The starting design is a nanobody modelled against an Arm DNA-binding domain-containing protein from Pseudomonadota, with its CDR loops resting on a largely helical surface. All structures and binding effects here are computed; none is measured. Numbering is sequential along each chain, not by an antibody scheme.

Target: MLTNLALKALKPEPKPYKKSDGGGLFILVEANGSKLWRFTYRHKGKQKLLSGGRFPQVSLVEARAWREMMKHQLALGLDPSEERRKEAEATSVGEGSSFEDVAREWLEARMLS

Starting design: QVQLQESGGGLVQAGGSLRLSCAASGSSIIYRPMGWYRQAPGKEREFVATISPVGSTNYADSVKGRFTISRDNAKNTVYLQMNSLKPEDTAVYYCAVGGLNPGSSRGEYAYWGQGTQVTVSS

Structure prediction before any mutation:
């Protein structure tokens, strides 16, 4: 089980390494010092891996909530990687839209009606 | 794929209370962060409150101690209980739902509601 203190103390090494938080969630420490969240799981017999952003921008609490969300999707028979791809395509939020951009566009649409 | 419908707004006297609801349909909001934002006439939209998938909450300083965000995952609904209302709370209140990426509540909301008007008279 990781702690915020342990995460902050992780140092880069010449070869990337990982530290598990259980349930398929781990932090990947790259040689350049980046600390990257990862989730590994099996779906229909295939091993899969998802990226979950960087520590500390994505906190330990947020990464654990993300793990639980994906475990819930798996319990429903859904593939978390496919669900994320479908949502990103449908919303465009992850492709350059910021909160401010989306909020501005939404406001303009309401004002025109 | 998620549709959000706010309700519970209206006219209330200063010192009064209102409870806003945001019902989600099309997909479950379980494990998604949720938020409330507001926009007064002539002002920019401002943050009010967020609730994480595990129930951790955060509030704007202007509403701390008066507003409470909560969620009912069984009803696919998020709430904003607003107590001790002030004329300065007058605004259109919007709910928002985070996407499937972790940390999305930090300004990458995937879905927004249409808003509900709250008017606080002095």
């Amino acid at each position: 089980m990781l702690t915020n203190l342990a995460l902050k103390a992780l140092k880069p090494e010449p070869k990337p390494y990982k530290k598990s938080d259980g349930g398929g969630l781990f932090i990947l420490v790259e040689a350049n010092g980046s600390k990257l969240w990862r989730f590994t799981y099996r779906h229909k017999g295939k091993q899969k891996l998802l990226s979950g952003g960087r520590f500390p921008q994505v906190s330990l609490v947020e990464a654990r909530a993300w793990r639980e969300m994906m475990k819930h999707q798996l319990a429903l028979g859904l593939d978390p990687s496919e669900e994320r791809r479908k949502e990103a395509e449908a919303t465009s939020v992850g492709e350059g839209s910021s909160f401010e951009d989306v909020a501005r566009e939404w406001l303009e649409a309401r004002m025109l009606s | 794929q998620v549709q959000l419908q706010e309700s519970g707004g209206g006219l209330v006297q200063a010192g009064g209370s209102l409870r806003l609801s945001c019902a989600a349909s099309g997909s479950s909001i379980i494990y998604r962060p949720m938020g409330w934002y507001r926009q007064a006439p002539g002002k920019e939209r401002e943050f009010v409150a967020t609730i994480s998938p595990v129930g951790s909450t955060n509030y704007a300083d202007s509403v701390k101690g008066r507003f409470t965000i909560s969620r009912d995952n069984a009803k696919n609904t998020v709430y904003l209980q607003m107590n001790s209302l002030k004329p300065e709370d007058t605004a259109v209140y919007y709910c928002a739902v985070g996407g499937l990426n972790p940390g999305s509540s930090r300004g990458e909301y995937a879905y927004w509601g249409q808003g509900t008007q709250v008017t606080v008279s002095s």

In CDR1, Y31 lies against target E68, M69 and H72, and R32 forms a salt bridge with target E87. CDR2's P53 meets target A65. In CDR3, L100 contacts target M69, E83 and E87, while P102 nestles against target G52, V58 and W66. Binder N101, R106 and Y111 make polar contacts with target R84, E62 and E87, respectively. Each mutant is compared with the working design, the best so far.

With R to Y at position 32 and L to F at position 100, predicted binding is weaker. No reliable pose emerges, so the explanation is an inference: tyrosine cannot keep the salt bridge to target E87, and phenylalanine may fit poorly in leucine's place.

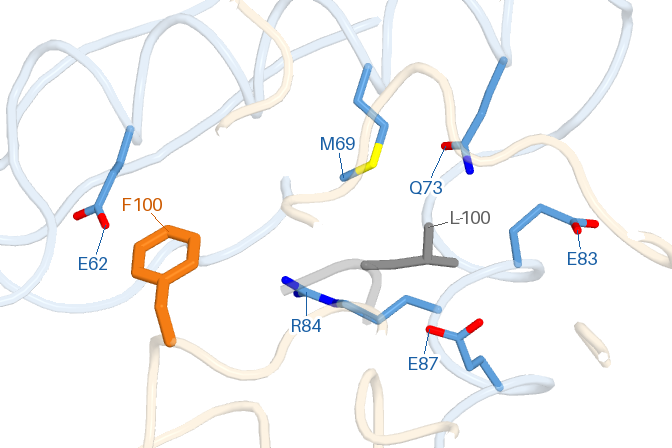
L to F at position 100, overlaid on the earlier pose near target M69, E83 and E87, with the old side chain gray, the new orange and target residues blue. In every panel, a dashed line is a polar contact in that particular model; the discussion ignores those that don't recur across predictions.

Changing P to A at position 102 and G to S at position 103 is predicted to be harmful, leaving the nanobody's placement uncertain. The mutations alter loop flexibility and remove the proline ring that sat against target W66.

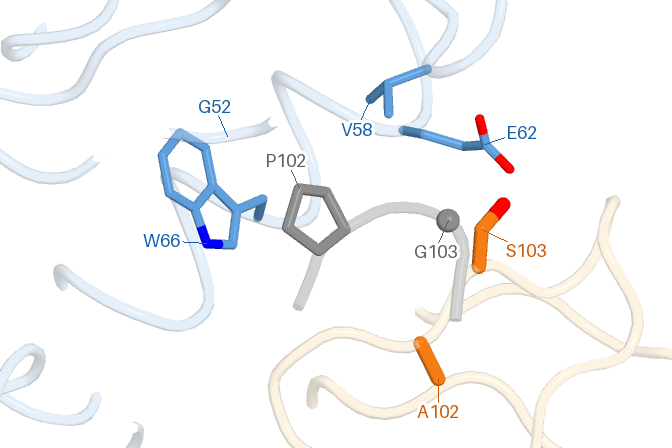
P to A at position 102 and G to S at 103, overlaid on the earlier pose near target V58, E62 and W66.

The mutant with Y to E at position 31 and L to R at position 100 ranks lower, without a dependable pose. Both put charges where hydrophobic groups met target M69, and the glutamate may also repel target E68.

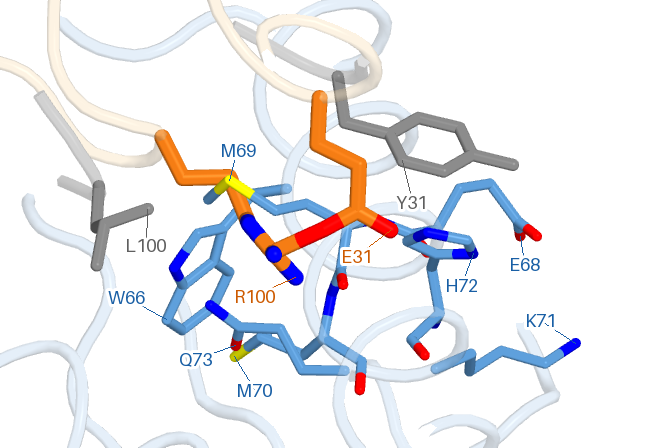
Y to E at position 31 and L to R at 100, overlaid on the earlier pose near target E68, M69 and H72.

Pair L to F at position 100 with A to V at position 110, and computed binding goes down. The pose is again unresolved. Binder A110 only grazed target E87, T91 and V93, so suspicion falls on the more engaged leucine's replacement.

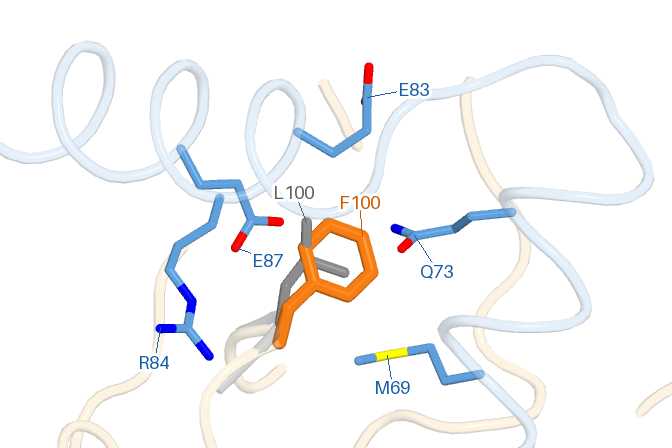
L to F at position 100, beside target M69, E83 and E87.

L to F at position 100 with A to P at position 110 also ranks lower and lacks a trustworthy pose. Phenylalanine now fares poorly with three different partners, suggesting that its flat ring is a poor substitute for branched leucine.

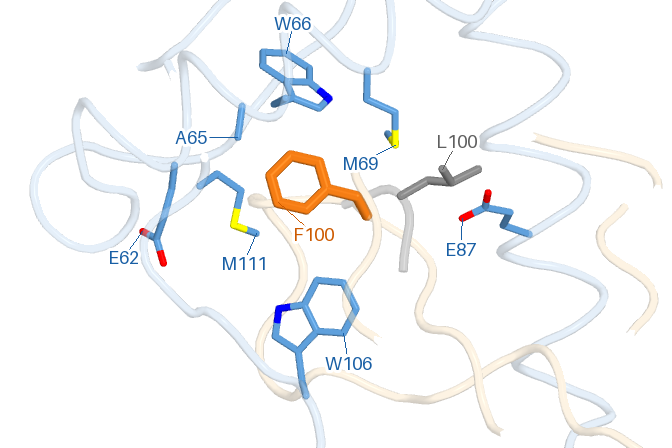
L to F at position 100, with target W66, M69 and E87.

The next mutant combines Y to G at position 31, P to V at 53, P to D at 102 and E to F at 108. It is expected to be a weaker binder, with no settled placement. Losing the tyrosine ring or bringing aspartate toward target V58 and W66 could each be costly.

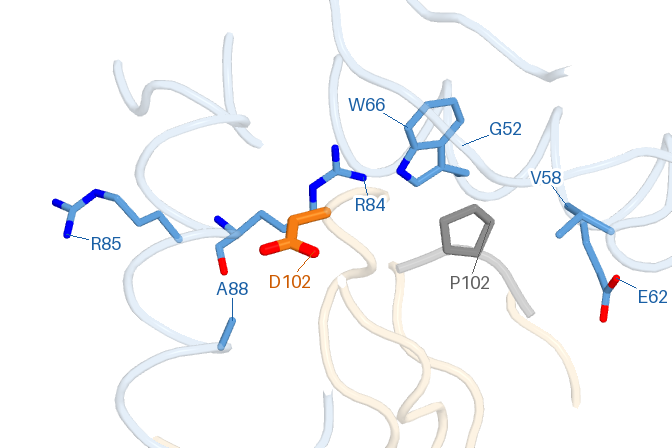
P to D at position 102, overlaid on the earlier pose near target G52, V58 and W66.

S to P at position 105 with A to G at position 110 is predicted to be harmless, though no improvement. Both original residues were peripheral. The pose shifts, position 105 loses its faint contact with target E62, and G110 still brushes target T91, while binder L100 reaches target R84.

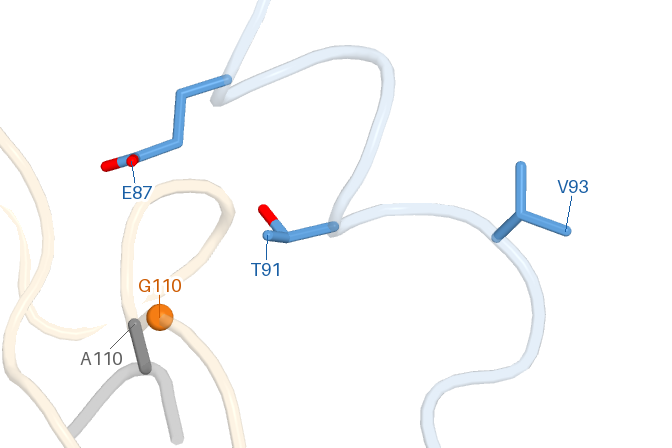
A to G at position 110, near target E87, T91 and V93.

Predicted binding is weaker after P to V at position 102 and G to L at position 107, and the pose is uncertain. Binder G107 had no stable target contact. Valine keeps position 102 hydrophobic, so proline's shape may matter, although losing glycine could also disturb the loop.

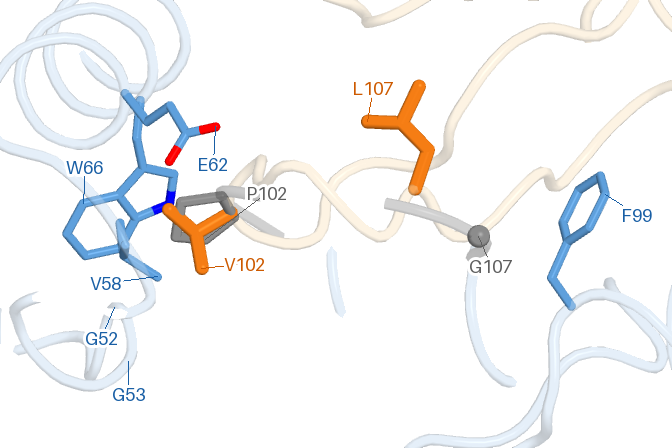
P to V at position 102 and G to L at 107, with target G52, V58 and W66.

L to R at position 100 plus A to D at position 110 is predicted to be harmful. No convincing pose forms. Arginine may suit target M69 poorly despite the nearby glutamates, and aspartate could repel target E87. The starting design remains the working design.

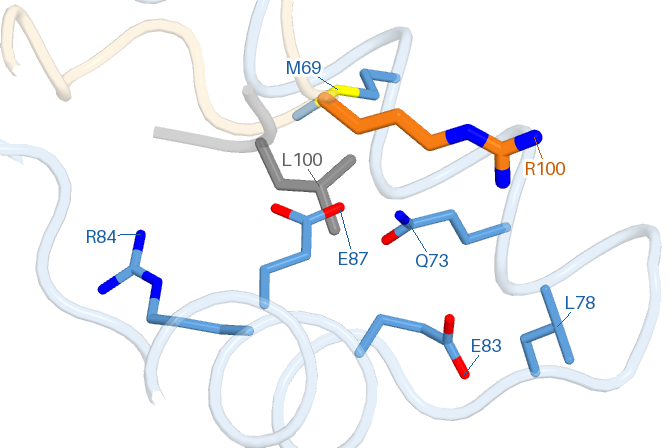
L to R at position 100, among target M69, E83, R84 and E87.

With T to N at position 50 and E to S at position 108, computed binding goes up. The pose shifts, but neither new residue holds a target contact, and E108 had only skimmed target V93. The contacts do not explain the gain, though shedding negative charge might suit this glutamate-rich surface. Both mutations enter the working design.

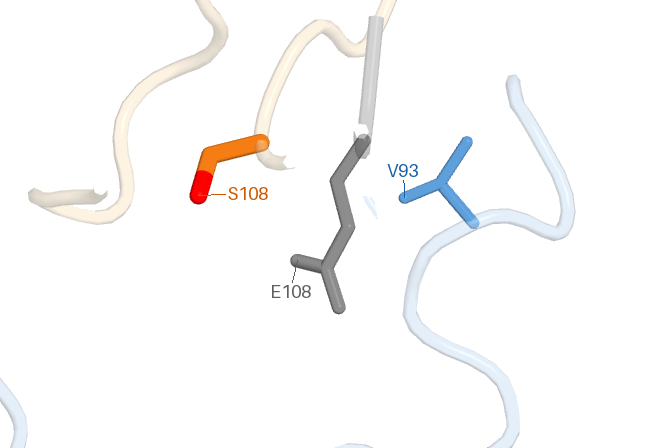
E to S at position 108, near target V93.

A mutant carrying I to V at position 30, P to N at 53, V to I at 54 and A to V at 110 ranks higher. In a shifted pose, binder V30 and I54 gain contacts with target H72 and V61, and V110 sits more firmly against target T91. Binder L100 adds target R84, while N53 rests only lightly around target A65. Broader nonpolar contact plausibly helps, although no single mutation can be credited. All four are carried forward.

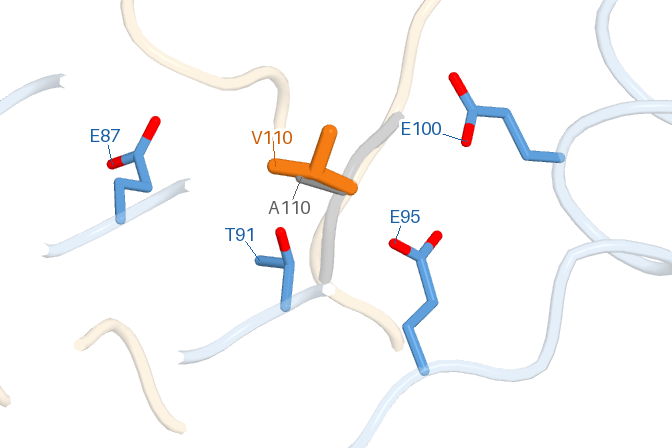
A to V at position 110 near target E87 and T91, with the old binder overlaid on the new pose.

V to I at position 30 with N to H at position 53 is expected to give a weaker binder. Yet I30 still meets target H72, and H53 presses more closely on target A65. These contacts leave the decline unexplained, and the working design stays.

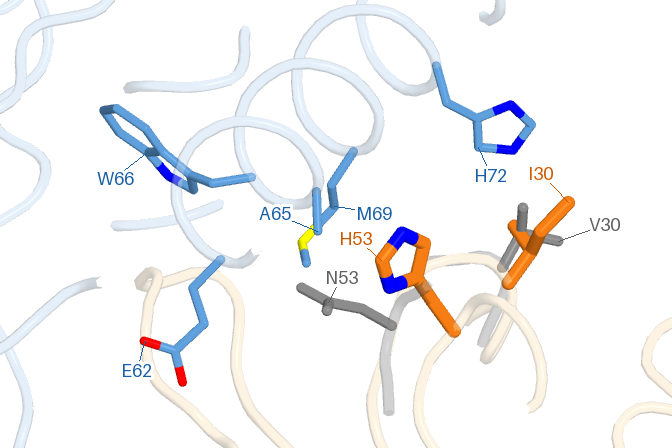
V to I at position 30 and N to H at 53, with target A65, W66 and H72.

Computed binding is about unchanged by N to V at position 50, N to M at 53, S to E at 105 and Y to Q at 111. Gains and losses may cancel. Position 50 remains out of contact, M53 lies against target A65 and W66, and binder R106 regains its salt bridge to target E62. However, E105 brings a like charge near that glutamate, Q111 loses tyrosine's hydrogen bond to target E87, and binder L100 gives up target M70, Q73 and R84. These mutations are not kept.

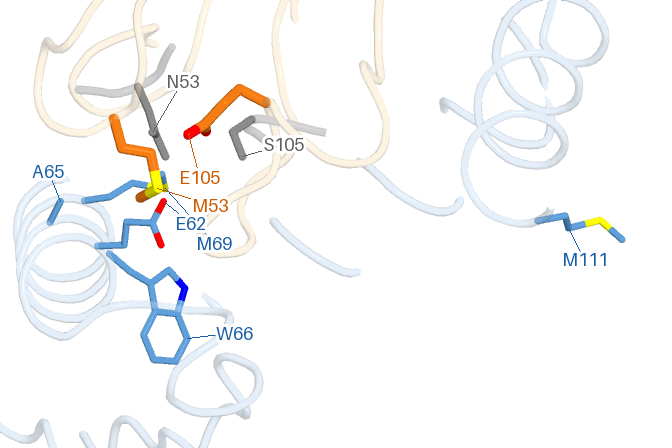
N to M at position 53 and S to E at 105, with target E62, A65 and W66.

G to V at position 103 with V to L at position 110 is predicted to be helpful. The longer leucine spans target E87 and T91, probably using glutamate's nonpolar stem. Binder V103 grazes target V58 where glycine grazed target E62, and the shifted pose brings framework Q1 against target A90. Both mutations join the working design.

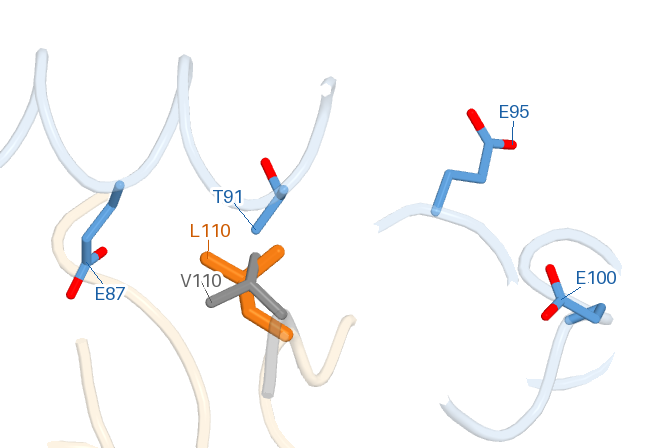
V to L at position 110, beside target E87 and T91.

Restoring starting residues through V to I at position 30, I to V at 54, V to G at 103 and L to A at 110 makes predicted binding much weaker. The pose moves, loosening position 30 from target H72 and position 110 from target E87 and T91. Position 54 trades target V61 and E62 for E68. Binder N53 gains a hydrogen bond to target A65's backbone, but binder S28 loses one to target H72. The restored residues apparently fit less well as a group.

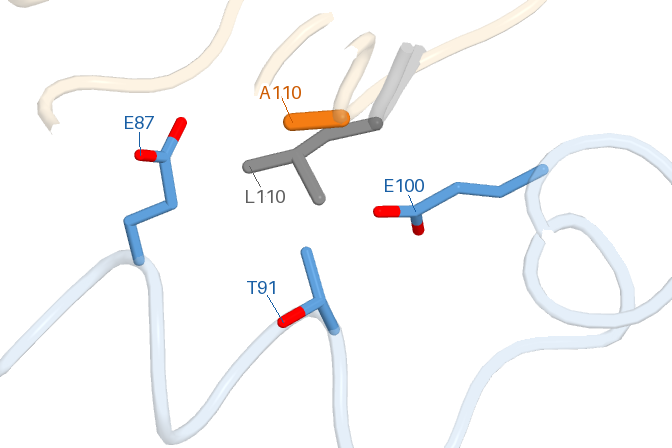
L to A at position 110, beside target E87 and T91.

With Y to I at position 31, L to H at 100, P to Q at 102 and Y to Q at 111, the mutant ranks far lower and has no credible pose. An earlier mutant tolerated Q111, so the likelier cause is disrupted packing around target W66 and M69.

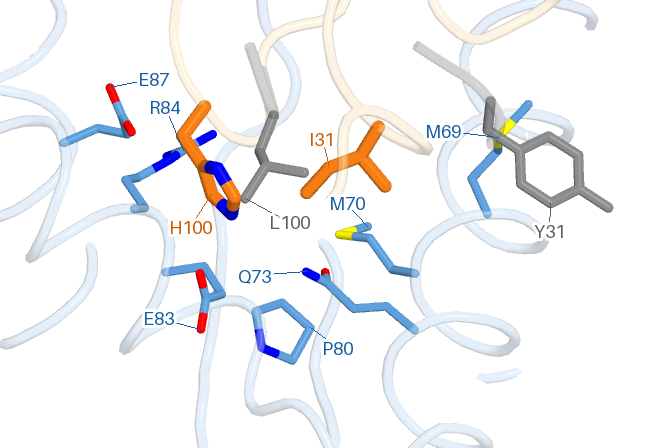
L to H at position 100 and Y to I at 31, with target M69, Q73 and E87.

The best design overall is therefore the working design carrying V30, N50, N53, I54, V103, S108 and L110. Its predicted binding is much stronger than the starting design's, with moderate confidence in the modelled interface.

Final design: QVQLQESGGGLVQAGGSLRLSCAASGSSIVYRPMGWYRQAPGKEREFVANISNIGSTNYADSVKGRFTISRDNAKNTVYLQMNSLKPEDTAVYYCAVGGLNPVSSRGSYLYWGQGTQVTVSS

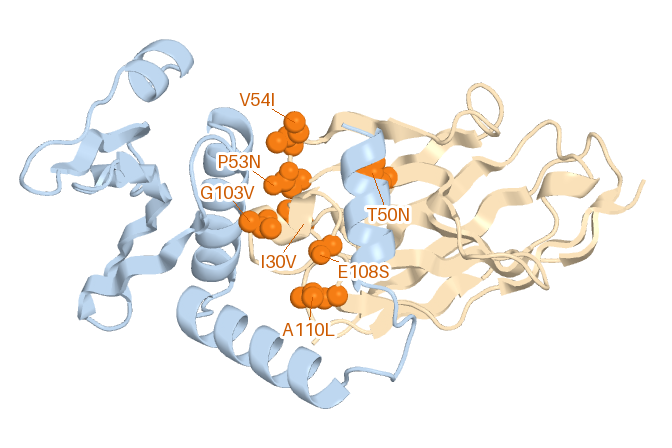
The final complex, with the target pale blue, the binder pale orange and side chains that differ from the start as orange spheres.

For this target, the predictions favor a binder with leucine at 100 against target M69 and its neighbors, proline at 102 against target V58 and W66, and tyrosine at 31 over target E68, M69 and H72. Every mutant altering these ranks lower, though always alongside other mutations. Binder R32 and Y111 supply polar partners for target E87, with Y111 seemingly more replaceable, while binder N101 and S28 hydrogen-bond to target R84 and H72.

Around this core, the predictions favor aliphatic side chains: valine at 30, isoleucine at 54, valine at 103 and leucine at 110, supported as a group. They disfavor aromatic or charged replacements at 100, losing the rings at 31 and 102, and placing acidic residues in those central contacts.